Interviewer: How does a binder grip a surface where exposed hydrophobic groups lie among charges of both signs? That is the problem for a 65-residue minibinder against the UPF0201 protein Msed_1787 from Metallosphaera sedula.

Target sequence: MTRIVVTAEIRPSEDEDKVKVAVANFFSFKSSKVEEGKYRLFVAESDTLSSLSKFHRVLREERILDAARKYLRRGIEGDRLTFMIHKQAAYVGKITFVDSENESPLGPITYTVFHRDLEAVVDWLAPRTSRGRPLWDNPMPED

Starting binder: MKYEDLSEEEKKIIDKEAEELLEFLKKKEKEYKKENPDAKGYRGLTVKEIADKFAQKLGTLFGER

Predicted starting complex, target first:
Amino acid sequence: MTRIVVTAEIRPSEDEDKVKVAVANFFSFKSSKVEEGKYRLFVAESDTLSSLSKFHRVLREERILDAARKYLRRGIEGDRLTFMIHKQAAYVGKITFVDSENESPLGPITYTVFHRDLEAVVDWLAPRTSRGRPLWDNPMPED
Amino acid sequence: MKYEDLSEEEKKIIDKEAEELLEFLKKKEKEYKKENPDAKGYRGLTVKEIADKFAQKLGTLFGER
Repeated sequence: MTRIVVTAEIRPSEDEDKVKVAVANFFSFKSSKVEEGKYRLFVAESDTLSSLSKFHRVLREERILDAARKYLRRGIEGDRLTFMIHKQAAYVGKITFVDSENESPLGPITYTVFHRDLEAVVDWLAPRTSRGRPLWDNPMPED
Repeated sequence: MKYEDLSEEEKKIIDKEAEELLEFLKKKEKEYKKENPDAKGYRGLTVKEIADKFAQKLGTLFGER
């Protein structure tokens, strides 16, 4: 069963709509909410891998599949895949992976992916390459 | 709101935030190019393009640090 949760803090100085745009640029969520905490947290969810189609496309446009694969494979732990991207960069349409929350001013965008075959999800998003080009177009896994 | 509608003080703030983001993107592109020389992390973005985006609805992705 596929479940994708994407979160981003909405810091006091930030425009909530811009945070939503940053998330929406690479994630076609079906539902969202704002949770309370130290900072408000925008939480977007989907139950289909197709919600990551823009993410999939932009990784290829930026030609960062090799780097992405390393971040994504490192993010697999047990039954979930977790990774972070830079929130301000996402707002301007660029996927930029970060190693820690501190690399993204005002917090990152954090992805958590649940799927029965996370290796297949990584192979779909960021397959192995030759000279930066995917060796083949792995199909999107079944939900 | 457009960048042109901002005060000079607001423009300075937004320009600085845009410059910092671009510098970060260039740094990450260098790291990505170690894996693939054709990587285009910043894809030729300019400070002006970033600043225009940040100025839309005066706001707040450039808030606290």

Designer: It has to cover the greasy patches while giving polar groups partners. Every structure and binding outcome here is a computer prediction, with nothing measured.

Interviewer: Each step is compared with the baseline, the best design so far. Binder L61 rests against target K18, while D52 has no steady partner. Is D52E/L61Y neutral?

Designer: No, it's predicted to be beneficial, and becomes the baseline. Y61 hydrogen-bonds to target Q88, which a leucine side chain cannot do. That is the likelier cause, since E52 stays unengaged.

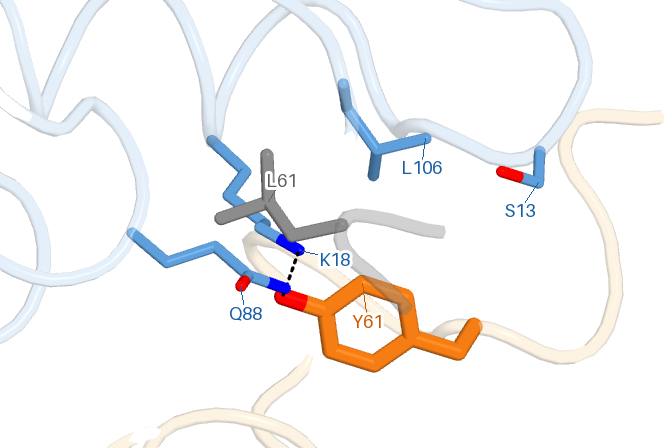
L61Y near target S13, K18, Q88 and L106, with the old side chain gray, the new orange and the target blue. Dashes in these pictures mark polar contacts in a single prediction; the description keeps to bonds found in a majority of the models.

Interviewer: In the binder's loops, D38 grazes target E62 and R63, and E64 grazes target R11, P12 and S13. Characterise D38E/E64N.

Designer: Unfavourable: modelled binding suffers. E38 lies against target R63 and N64 has no steady contact, which doesn't explain the decline.

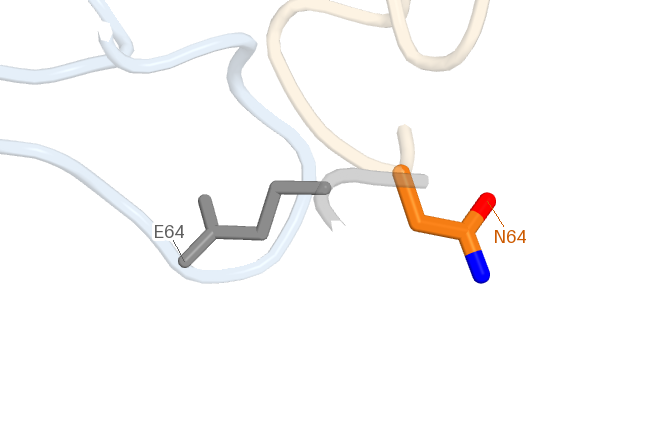
E64N, with no target residue close enough to draw.

Interviewer: Binder loop residue L58 brushes target D15, D17 and V21. Is L58N/E64N a stronger binder?

Designer: No, it's predicted to be about equivalent, so the baseline stays. N58 hydrogen-bonds to target D15, and N64 skims target S13. An exposed hydrogen bond may only replace one with water.

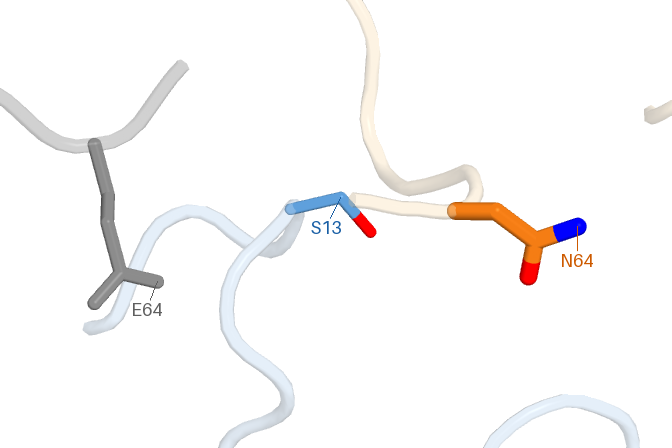
E64N beside target S13.

Interviewer: Binder K40 pairs backbones with target E62 and sits against the like-charged target R63. Predict the consequence of K40Q/E64K.

Designer: Probably weaker engagement. Q40 keeps the backbone bond without the repulsion, and K64 grazes target P105 and L106. Binder N36 loses several contacts, which may outweigh that relief.

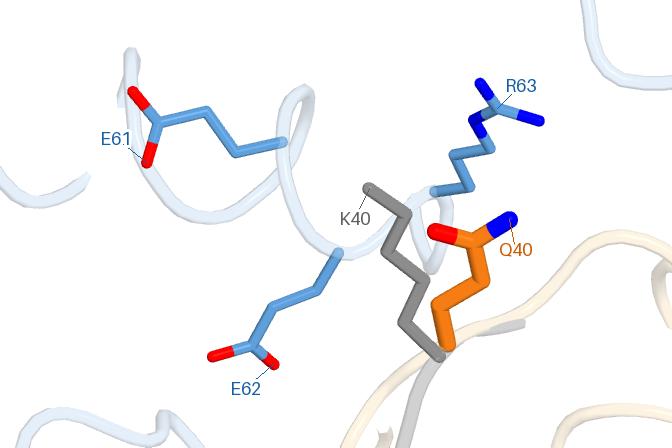
K40Q beside target E61, E62 and R63.

Interviewer: Y61L/E64N replaces the tyrosine bonded to target Q88. Does it strengthen the hold?

Designer: No, computed binding gets weaker. Yet L61 nestles among target K18, V19, K87, Q88 and Y91, and the N64 backbone bonds to target S13. As in the first step, tyrosine's polar reach may matter, though neither step isolates it.

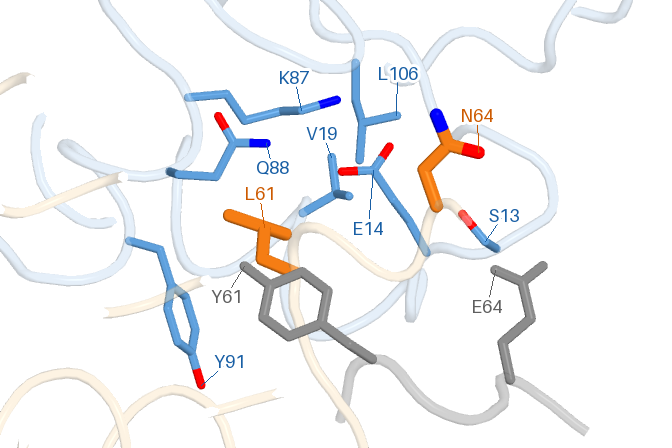
Y61L/E64N with target S13, V19, Q88, Y91 and L106.

Interviewer: Binder loop residue R43 bonds through its backbone to target K94. Is binding lost with R43Y/E64V?

Designer: Yes, predicted binding declines sharply. The binder can't be placed reliably, so there are no contacts to explain why.

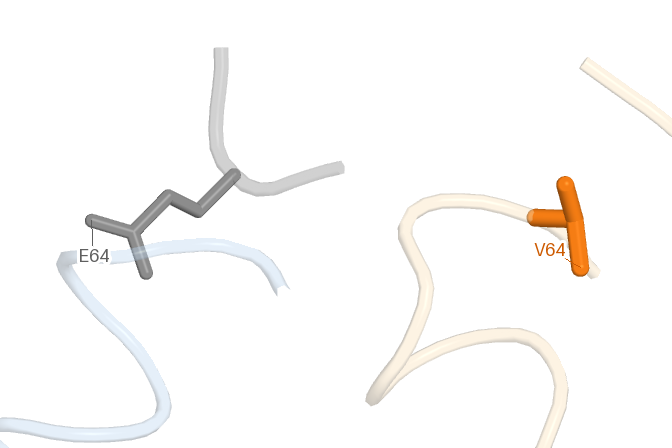
E64V, with no target residue near enough to show.

Interviewer: On the binder's first helix, E35 forms a salt bridge with target K70. On its second, F54 leans on target Q88 and Y91. Is E35R/F54V neutral?

Designer: No, it's predicted to be severely detrimental, leaving no trustworthy arrangement. Arginine could repel target K70, and valine covers less surface than phenylalanine. Either might be responsible.

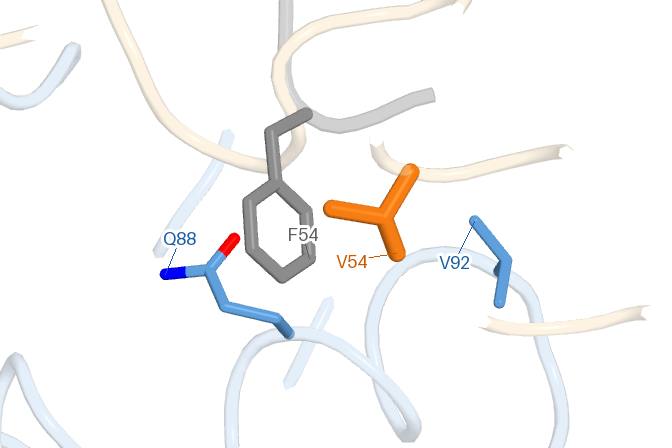
F54V with target Q88 and V92.

Interviewer: E35N/L45K alters that same bridge and a loop leucine resting on target K94. What is the effect?

Designer: Unfavourable: binding is expected to suffer. The binder shifts, N35 makes only a backbone bond to target K70, and K45 just brushes target V92. Losing both the charge pair and the leucine's packing plausibly costs grip.

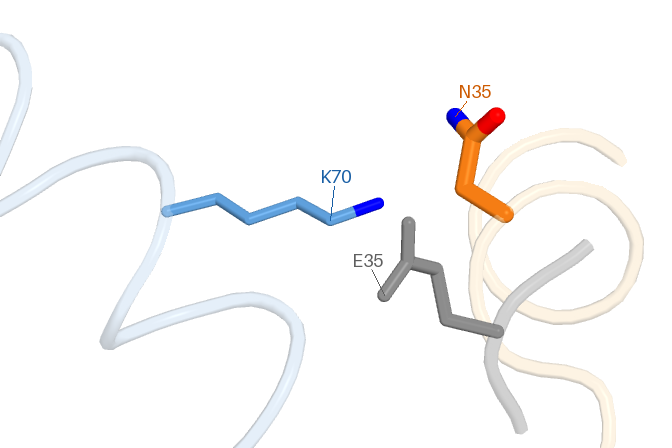
E35N beside target K70.

Interviewer: Binder N36 tucks against target R63 and I64 and bonds to the target backbone at D66 and A67. Binder T60 skims target S13 and D15. Is N36H/T60F stronger?

Designer: No, it's predicted to be far weaker, with no dependable placement. Perhaps the rings are too bulky for these loop positions.

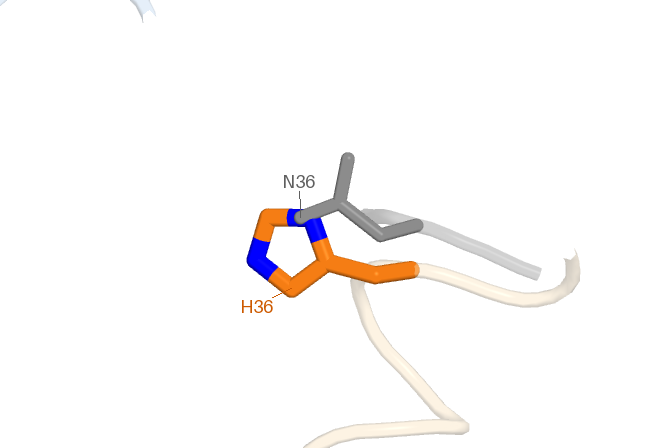
N36H, with no target residue within drawing range.

Interviewer: N36D/K57Y replaces that same asparagine and a second-helix lysine with no steady contact in the baseline. What do you predict?

Designer: Probably stronger engagement, and both substitutions carry forward. D36 forms a salt bridge with target R63, as does binder D38. Y57 lies against target E14, K18, Q88 and Y91, hydrogen-bonding to E14 and pairing backbones with target D15. Matching a charge and filling an unused surface probably both help.

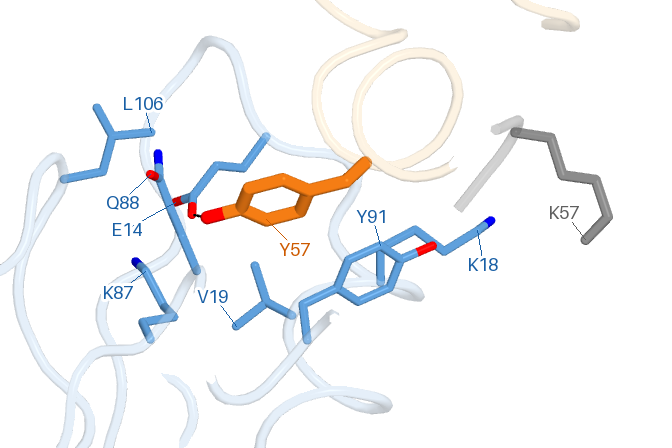
K57Y among target E14, K18, Q88 and Y91.

Interviewer: On the first helix, F24 covers target H86 and T96, and E31 bonds to target Y71. Binder T60 bonds to the backbone of target E14. Does F24N/E31K/T60V tighten the hold?

Designer: No, modelled binding gets much weaker. K31 keeps its bond and adds a salt bridge to target D99, and V60 touches target S13 and E14. But N24 hardly reaches the target, and binder L25 leaves target T96. New charge pairs apparently can't replace that packing.

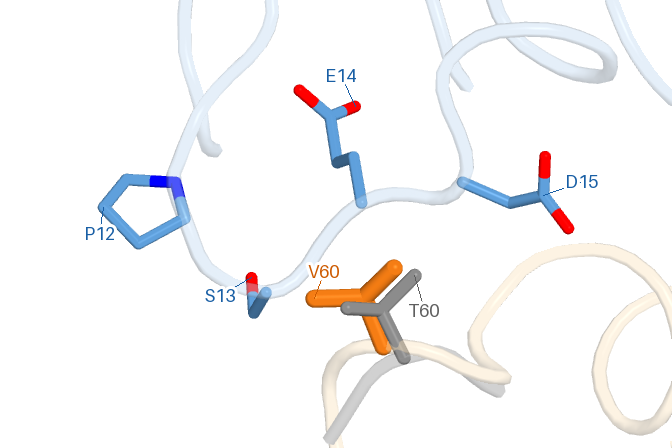
T60V beside target P12, S13, E14 and D15.

Interviewer: Binder Y32 covers target I64 and A67 and bonds to the backbone of target F97. Y57 sits by target E14 and Q88, and Y61 now touches target S13. Is binding lost with Y32H/Y57K/Y61T?

Designer: Yes, it's computed to fall steeply. H32 retains only target A67, K57 only target K18 and Y91, and T61 still meets target S13. The lost rings and hydroxyls at 32 and 57 are the likeliest causes.

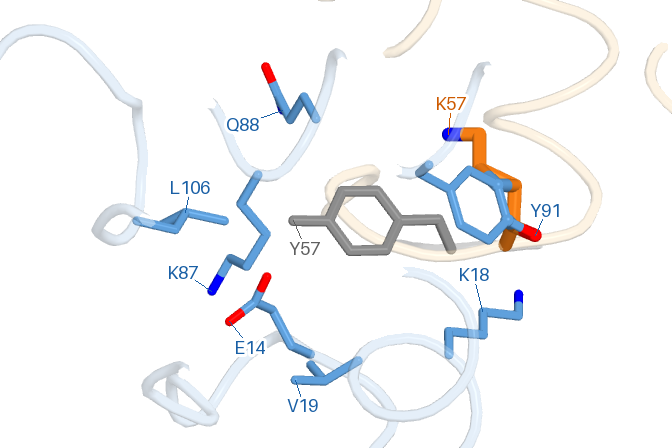
Y57K among target E14, K18, Q88 and Y91.

Interviewer: Binder D36 pairs with target R63, R43 now grazes target K94, and Y57 bonds to target E14. Is D36N/R43K/Y57K neutral?

Designer: No, the prediction is detrimental. The binder shifts and N36 regains its bonds to the target backbone, but neither lysine finds a steady partner. This supports the value of D36 and Y57 together, without separating them.

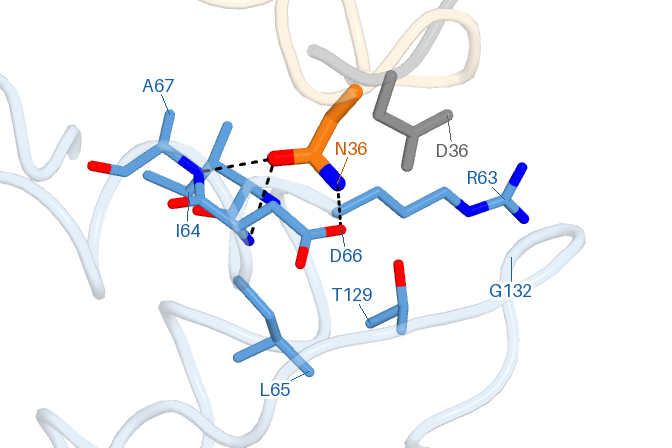
D36N near target R63, I64, D66 and A67.

Interviewer: Binder D38 bridges to target R63, Q56 on the second helix brushes target D15, K18 and Y91, and L58 rests on target S13. Characterise D38E/Q56D/L58Y.

Designer: Favourable: predicted binding improves, giving a new baseline. D56 forms a salt bridge with target K18 and a hydrogen bond with target Y91. Y58 lies against target S13 and L106 and bonds to target Q88. These probably drive the gain, since E38 still touches target R63 but loses its bridge.

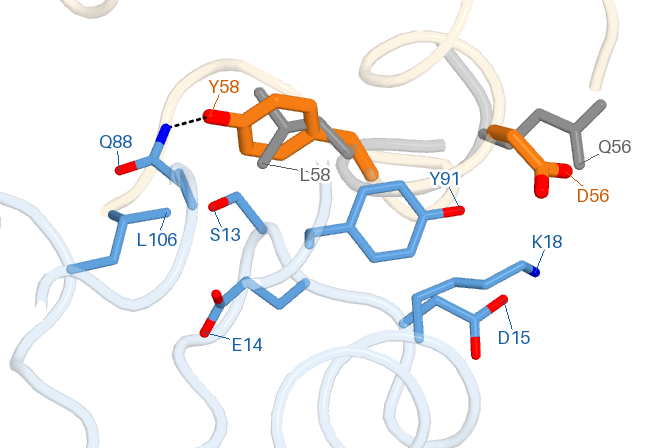
Q56D/L58Y with target S13, K18, Q88, Y91 and L106.

Interviewer: Which design comes out best overall?

Designer: That one, predicted to bind far better than the start. It carries N36D/D38E/D52E/Q56D/K57Y/L58Y/L61Y.

Final binder: MKYEDLSEEEKKIIDKEAEELLEFLKKKEKEYKKEDPEAKGYRGLTVKEIAEKFADYYGTYFGER

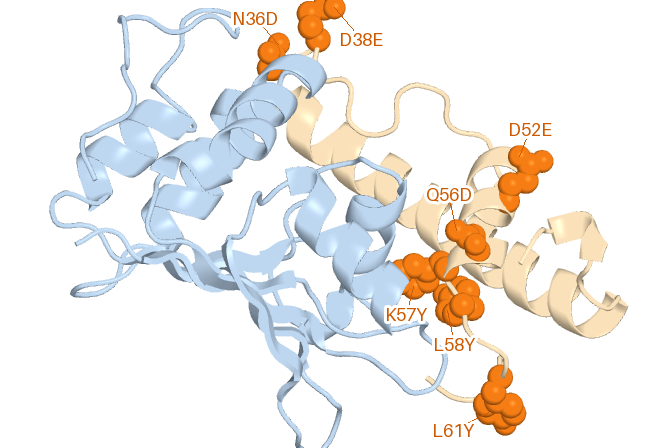
The final complex, with the target pale blue, the binder pale orange and substituted side chains as orange spheres.

Interviewer: So what does this target want from a binder?

Designer: The predictions favour large hydrophobic or aromatic side chains at binder positions 21, 24, 25 and 32, covering target A89, H86, T96 and I64. They also favour acids facing the target's bases: E35 at K70, D36 at R63 and D56 at K18. Around target E14, Q88 and Y91, they favour keeping F54 and placing tyrosines at 57 and 58, where one side chain can both pack and hydrogen-bond.

Designs that trade interface rings for smaller or more polar groups, or give up the acid at 35, fare worse. Since substitutions always arrive in groups, each single-position preference remains an inference.